Target, the tRNA(fMet)-specific endonuclease VapC from an uncultured Sulfurovum species: MSGSNNVLLDSNILIYLSQKKLSIDEVFEDNCKYFISIISYMEILSYNFTSREEENFIHKLLSLFEIIDITKNIADQVIKLKKQRKIKLPDAIIVATTLHKNMTLYTNDQQLHSVENLKTKFFSVTH

Starting binder, a 120-residue nanobody: QVQLQESGGGLVQPGGSLRLSCTASESNFRIYFMGWYRQISGKERELVARIFTGVSNTDYSDSVKGRFTITRDNTKNTVYLQMNSLKRGDTAVYYCNAYYQRNGFLNSIWGQGTQVTVSS

Here is the predicted structure of the unmutated complex.
Amino acid sequence: MSGSNNVLLDSNILIYLSQKKLSIDEVFEDNCKYFISIISYMEILSYNFTSREEENFIHKLLSLFEIIDITKNIADQVIKLKKQRKIKLPDAIIVATTLHKNMTLYTNDQQLHSVENLKTKFFSVTH
Amino acid sequence: QVQLQESGGGLVQPGGSLRLSCTASESNFRIYFMGWYRQISGKERELVARIFTGVSNTDYSDSVKGRFTITRDNTKNTVYLQMNSLKRGDTAVYYCNAYYQRNGFLNSIWGQGTQVTVSS
Repeated sequence: MSGSNNVLLDSNILIYLSQKKLSIDEVFEDNCKYFISIISYMEILSYNFTSREEENFIHKLLSLFEIIDITKNIADQVIKLKKQRKIKLPDAIIVATTLHKNMTLYTNDQQLHSVENLKTKFFSVTH
Repeated sequence: QVQLQESGGGLVQPGGSLRLSCTASESNFRIYFMGWYRQISGKERELVARIFTGVSNTDYSDSVKGRFTITRDNTKNTVYLQMNSLKRGDTAVYYCNAYYQRNGFLNSIWGQGTQVTVSS
């Protein structure tokens, strides 16, 4: 059963894991395959980590994930999405990738709850 | 398949020490995290300590920081939990846990549990 066990992680979820604001147990579920978009890869590695421990952890996590490139089909879906709603380009790429690949998106952005057909799991981090 | 073999539990007086060990049957890059959880009677299972394979990163619950130390022997695929300054509140069943990946899918596996009792 592919599709339903395929999870796209947005950048903030991984950063919160590295900062211990989310625990491994909250995010990782049995029988799931984890992915990130190429945009999240760029955002995460551009992040200025404050500790070597955080940085080492995120590099370990990135080795677990399959990275999804922005294809023309995904780009076309991004364009359509941006014409339909006010959404920043990185978020539009994440949403379009999730929809195109029939995945579940793990995110802390509650604004995404309104996106049609988007399967999400929301994570709250205090402040 | 991955199997976990635990040892080291028992009865100890307050202030004493115990060392738990856990060995995973499968090698290396299929196992990403190993560690220990405990279940105190009447409570839900909670993380005690976790160590990441291939890096030195560790997690500890606040209740054990400074008293417990998790270490690993990657050549034997084994983790150790050194428990010092044990308190009556540390009495629990301690479970070894590992997260591993097979065909891209992440899964967890649990040991059978070992009783640690801190009593006078």

The target site combines a hydrophobic patch (Ile24, Phe28, Phe57, Leu61, Leu64), a strand from Asn31 to Tyr34, and charged residues including Asp25, Asp30 and Lys60. Numbering is sequential along each chain and follows no antibody scheme. All structures and outcomes here are computed; no binder has been made or assayed.

Each step alters the template, the best design so far, which is replaced only by a variant predicted to be better.

## Step 1: position 105

Problem. Binder Phe105, in CDR3, lies against target Asn31, Cys32 and Lys33. Is p.Phe105Trp predicted to strengthen or weaken binding?

Solution. It is predicted to weaken it greatly. No reliable complex emerges, perhaps because the indole is too bulky to lie along this strand.

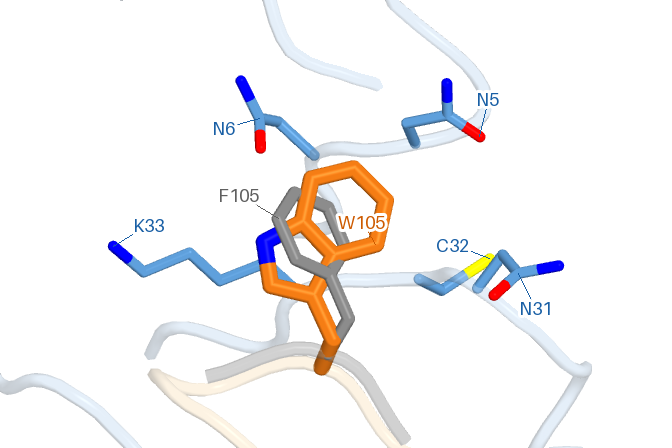
Here p.Phe105Trp appears with the old side chain gray, the new one orange and target residues, including Asn31, Cys32 and Lys33, blue. Only one of the repeated predictions is pictured each time, with dashes for its possible hydrogen bonds; the text goes by what most predictions agree on, which may be fewer bonds.

## Step 2: position 99

Problem. Binder Tyr99, in CDR3, touches target Ile24 and hydrogen-bonds to Asp25. Would p.Tyr99Phe be a setback?

Solution. Yes, predicted binding worsens sharply, and the binder's placement becomes uncertain. Only the hydroxyl is removed, which suggests that its bond to Asp25 matters.

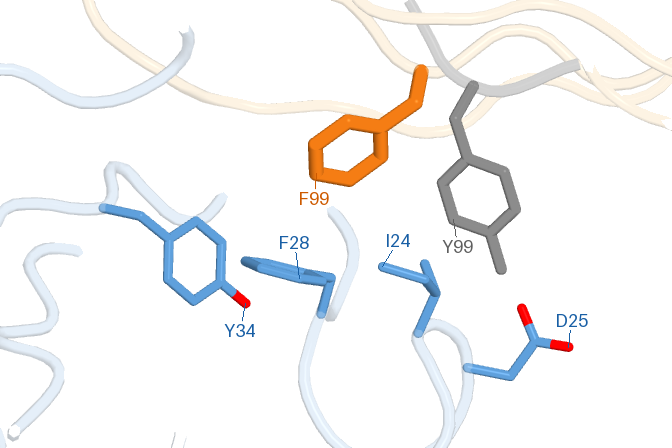
The change p.Tyr99Phe sits beside target Ile24, Asp25, Phe28 and Tyr34.

## Step 3: position 108

Problem. Binder Ser108, in CDR3, hydrogen-bonds to target Asp30 through both backbone and side chain. Is p.Ser108Glu favourable or unfavourable for binding?

Solution. Unfavourable, by prediction. There is no dependable structure to inspect, but the new carboxylate probably repels Asp30.

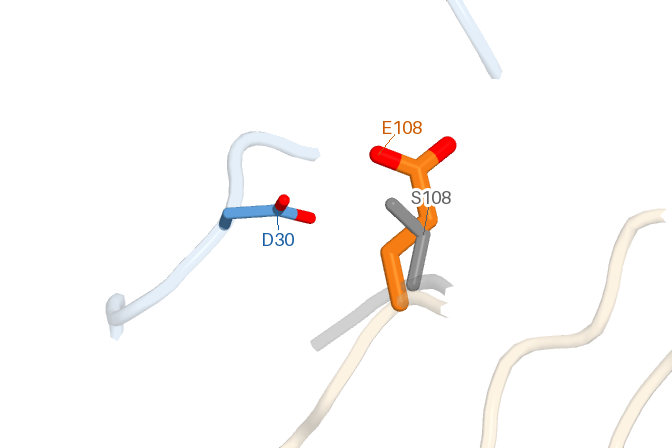
The p.Ser108Glu variant is laid onto the template's pose near target Asp30.

## Step 4: position 53

Problem. Binder Thr53, in CDR2, makes a backbone hydrogen bond to target Lys60. What does p.Thr53Val do to affinity?

Solution. It raises predicted affinity, and the variant becomes the template. Val53 only grazes Lys60, so the contacts do not explain the gain.

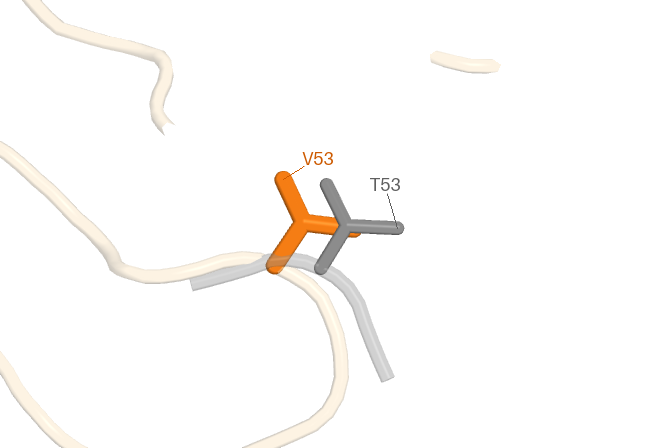
The change p.Thr53Val has no target residue near enough to draw.

## Step 5: position 99

Problem. Binder Tyr99 still meets target Ile24 and Asp25. Is complex formation favoured or disfavoured by p.Tyr99Leu?

Solution. Strongly disfavoured in the prediction, which yields no convincing complex. Leucine, like phenylalanine, cannot donate a side-chain hydrogen bond to Asp25, so hydrophobicity alone seems insufficient.

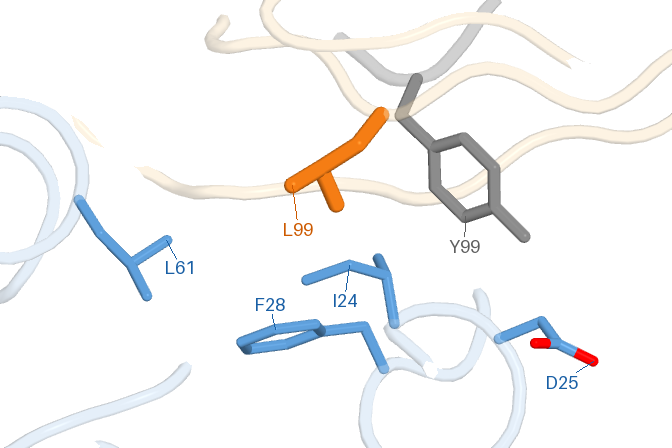
Target Ile24, Asp25, Phe28 and Leu61 appear around p.Tyr99Leu.

## Step 6: position 52

Problem. Binder Phe52, in CDR2, rests on the target helix bearing Phe57, Lys60 and Leu61. Is p.Phe52Met predicted to strengthen or weaken binding?

Solution. It is predicted to strengthen it, and Met52 joins Val53 in the template. Methionine keeps the same partners, while binder Tyr32 gains a hydrogen bond to target Ser63 and binder Phe33 reaches target Leu61. A flexible side chain may let these CDR1 residues settle against the helix.

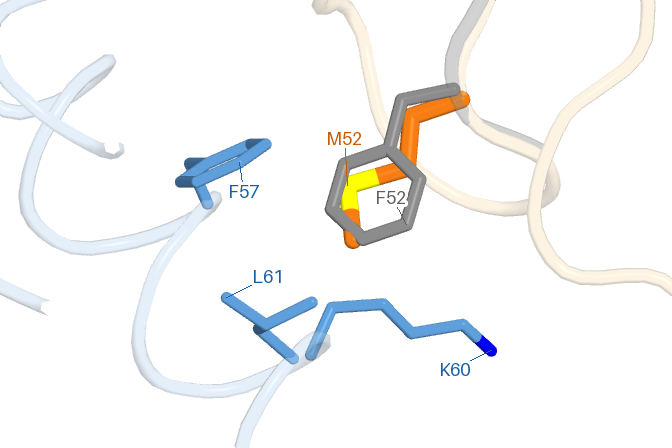
The change p.Phe52Met appears with target Phe57, Lys60 and Leu61.

## Step 7: position 50

Problem. Binder Arg50, in CDR2, leans on target Ile24 and forms a salt bridge with Asp25. Would p.Arg50Asn be a step backward?

Solution. Yes, modelled binding is far worse. Asn50 hardly reaches Ile24, and the salt bridge disappears. Binder Asp59 gains packing against target Lys20, but binder Tyr37 and Tyr99 lose their bonds to Asp25, as does binder Tyr32 to target Ser63. Arginine probably organizes the polar network around Asp25.

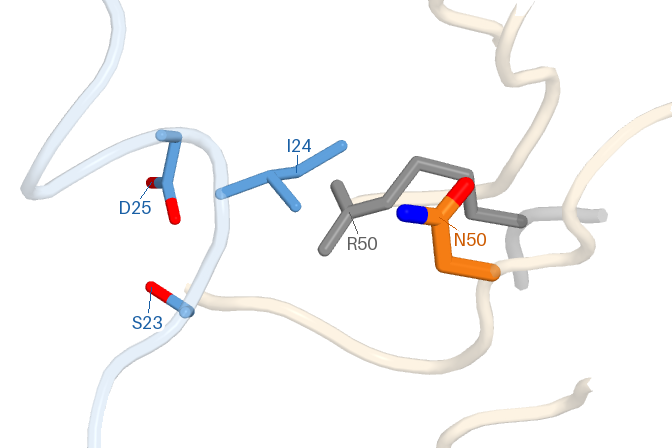
The change p.Arg50Asn appears with target Ser23, Ile24 and Asp25.

## Step 8: position 106

Problem. Binder Leu106, in CDR3, nestles among target Phe28, Tyr34 and Leu64, and its backbone pairs with that of Asn31 and Cys32. Is p.Leu106Pro favourable or unfavourable?

Solution. It is predicted to be very unfavourable, with no trustworthy bound arrangement. Proline lacks an amide hydrogen and restricts the backbone, which likely disrupts the pairing.

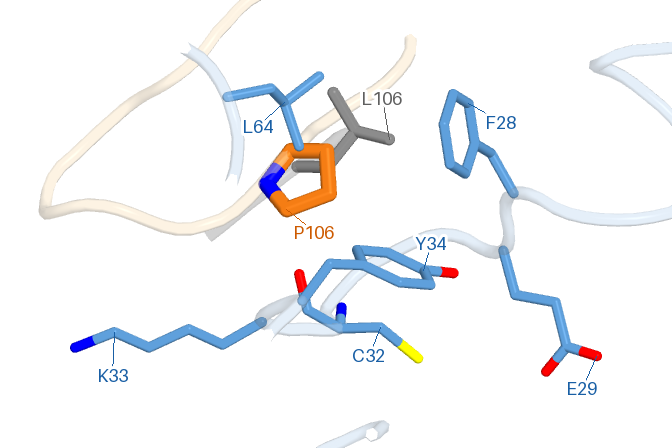
The p.Leu106Pro variant overlays the template's pose near target Phe28, Cys32, Tyr34 and Leu64.

## Step 9: positions 50 and 52

Problem. Binder Arg50 engages target Ile24 and Asp25, while binder Met52 covers target Phe57, Lys60 and Leu61. What does p.Arg50Thr/p.Met52Leu do to affinity?

Solution. It lowers computed affinity steeply. Thr50 keeps Ile24 without the salt bridge, and Leu52 misses Leu61. Binder Tyr32, Tyr99 and Asn107 also lose hydrogen bonds. The resemblance to step 7 implicates the missing arginine, although neither change is isolated.

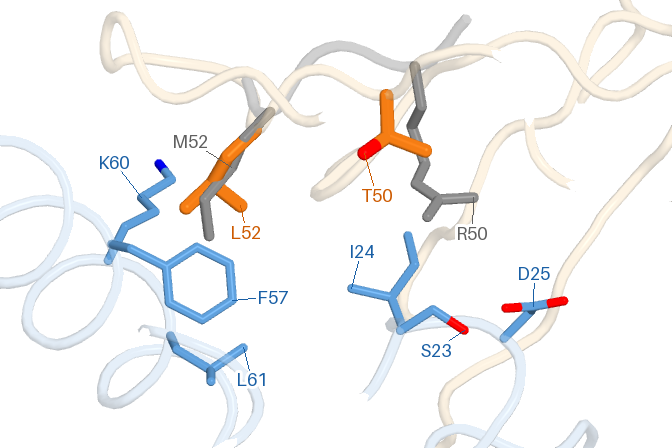
The pair p.Arg50Thr/p.Met52Leu appears with target Ile24, Asp25, Phe57, Lys60 and Leu61.

## Step 10: position 52

Problem. Binder Met52 contacts target Phe57, Lys60 and Leu61. Does p.Met52Lys favour or disfavour complex formation?

Solution. It is expected to disfavour it heavily, and the binder cannot be placed reliably. Lysine is flexible too, but its charge probably suits neither the hydrophobic patch nor nearby Lys60.

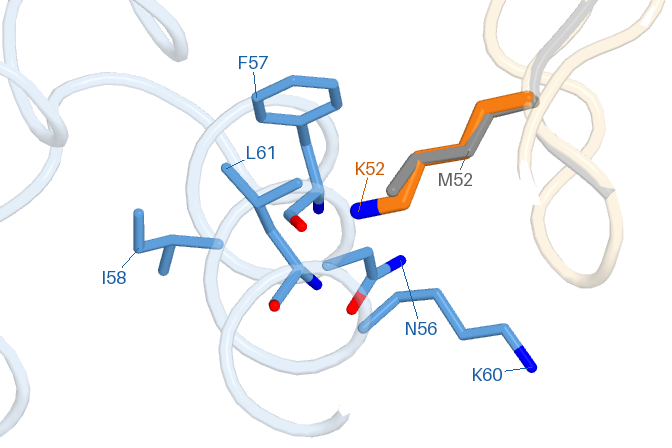
The p.Met52Lys variant overlays the template's pose beside target Phe57, Lys60 and Leu61.

## Step 11: position 106

Problem. Binder Leu106 fits against target Phe28, Tyr34 and Leu64 while pairing with the strand. Is p.Leu106Tyr predicted to strengthen or weaken binding?

Solution. Much weaker binding is predicted, without a clear binding mode. The larger, more polar ring may not fit where leucine does.

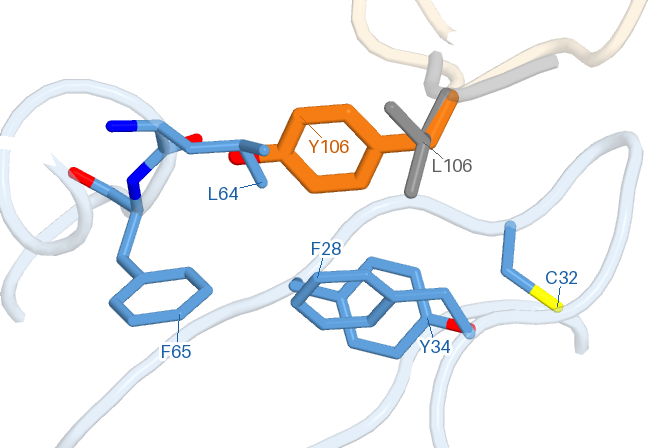
The p.Leu106Tyr variant is laid onto the template's pose near target Phe28, Tyr34 and Leu64.

## Step 12: positions 50 and 99

Problem. Binder Arg50 and Tyr99 both touch target Ile24 and bond to Asp25. Would p.Arg50His/p.Tyr99Ser set the binder back?

Solution. Yes, predicted binding deteriorates badly, and no credible complex forms. Both shorter side chains may fall short of Asp25, though their effects cannot be separated.

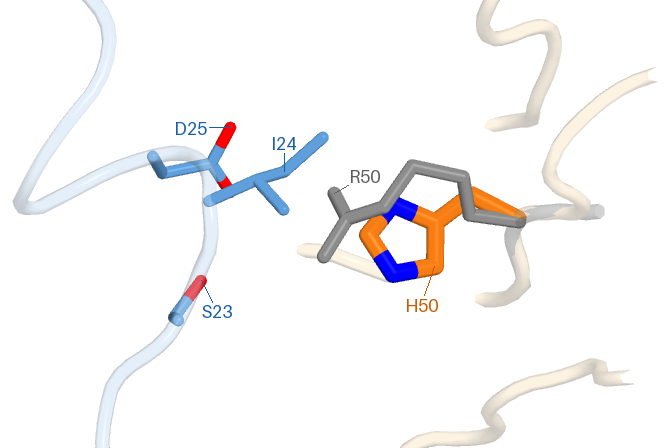
The change p.Arg50His is shown on the template's pose with target Ser23, Ile24 and Asp25.

## Step 13: positions 54 and 104

Problem. Binder Gly54, in CDR2, has no lasting target contact, and Gly104, in CDR3, just brushes target Cys32 and Lys33. Is p.Gly54Gln/p.Gly104Gln favourable or unfavourable?

Solution. Unfavourable, as modelled. Gln54 hydrogen-bonds to target Lys60, and Gln104 lies against Lys33 and bonds to target Glu66, while binder Asn107 loses a bond to target Asn31. The added contacts do not explain the decline; one or both loops may need glycine's conformational freedom.

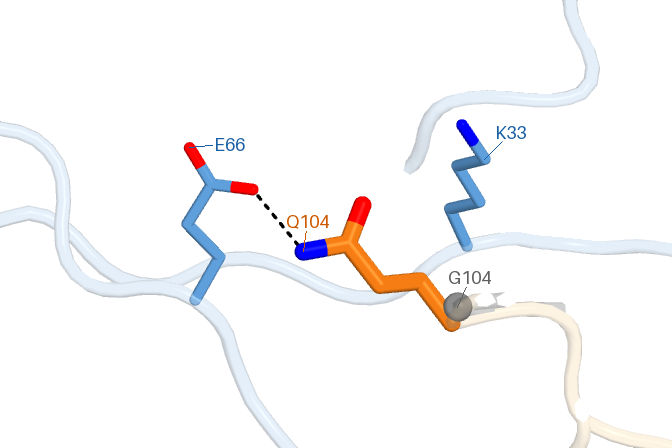
The change p.Gly104Gln appears with target Lys33 and Glu66.

## Step 14: positions 50 and 107

Problem. Binder Arg50 meets target Ile24 and Asp25, while binder Asn107, in CDR3, touches target Asn31 and bonds to its backbone and side chain. What does p.Arg50Phe/p.Asn107Gln do to affinity?

Solution. Predicted affinity falls sharply. Phe50 makes no stable contact, Gln107 keeps only the side-chain bond, and binder Tyr99 releases Ile24 and Asp25. Losing arginine is again a plausible cause, but Gln107 may contribute.

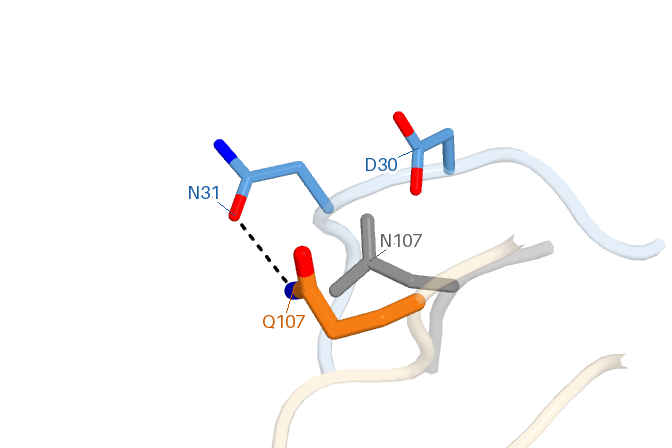
The change p.Asn107Gln appears with target Asp30 and Asn31.

## Step 15: position 99

Problem. Binder Tyr99 rests on target Ile24 and bonds to Asp25. Is complex formation favoured or disfavoured by p.Tyr99Glu?

Solution. Strongly disfavoured, by prediction. The binder adopts a different pose, in which Glu99 forms a salt bridge with target Lys60. Repulsion from Asp25 likely helps displace it.

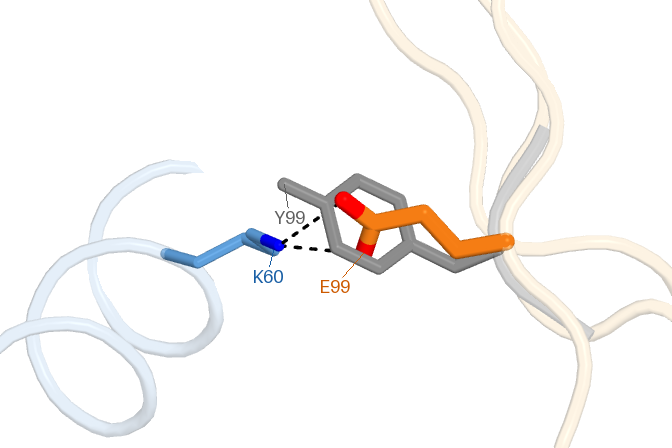
For p.Tyr99Glu, the old binder is laid onto the new pose near target Lys60.

## Step 16: positions 105 and 108

Problem. Binder Phe105 lies along target Asn31, Cys32 and Lys33, and binder Ser108 bonds to target Asp30. Is p.Phe105Tyr/p.Ser108Arg predicted to strengthen or weaken binding?

Solution. It is predicted to strengthen it, and both changes are kept. Tyr105 retains the strand contacts, while Arg108 keeps the backbone bond and adds a salt bridge to Asp30. Binder Asn107 loses some contact with Asn31. Charge complementarity would agree with step 3, but neither change can be credited alone.

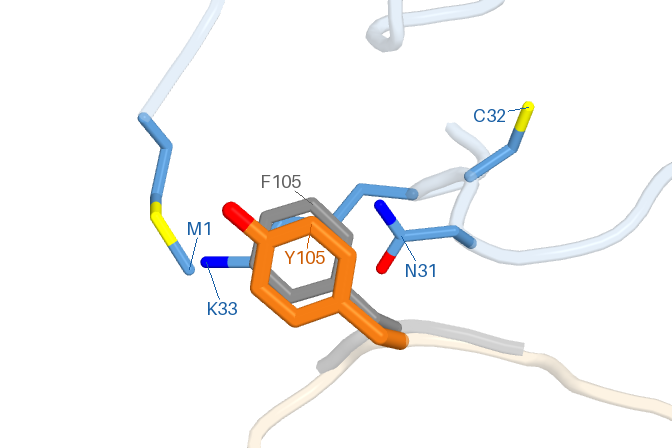
The change p.Phe105Tyr appears with target Met1, Asn31, Cys32 and Lys33.

## What the target wants

The best design carries p.Phe52Met/p.Thr53Val/p.Phe105Tyr/p.Ser108Arg and is predicted to bind far better than the starting nanobody, with a confidently modelled interface.

Final sequence: QVQLQESGGGLVQPGGSLRLSCTASESNFRIYFMGWYRQISGKERELVARIMVGVSNTDYSDSVKGRFTITRDNTKNTVYLQMNSLKRGDTAVYYCNAYYQRNGYLNRIWGQGTQVTVSS

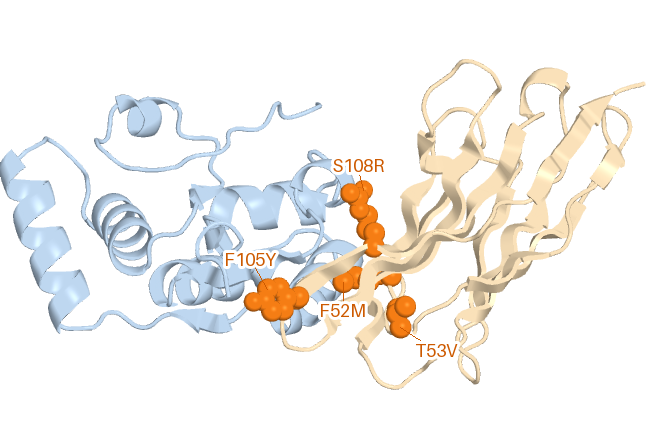
The final complex shows the target in pale blue, the binder in pale orange and the changed side chains as orange spheres.

The predictions favour surrounding target Asp25 with binder Arg50, Tyr99 and framework Tyr37, which supply a positive charge and hydroxyl donors. Every variant replacing Arg50 or Tyr99 fares far worse.

Along the target strand, they favour leucine at binder position 106, with its backbone free to pair, and phenylalanine or tyrosine at 105. Tyr105 does well together with Arg108, which faces target Asp30. Against the target helix, they favour flexible, uncharged binder Met52, supported by aromatic Tyr32 and Phe33. Val53 helps for reasons that remain unclear.

They discourage acidic side chains facing target Asp25 or Asp30 and, on the binder, lysine at 52, tryptophan at 105, proline or tyrosine at 106, and glutamine at both 54 and 104, despite the extra contacts that pair makes.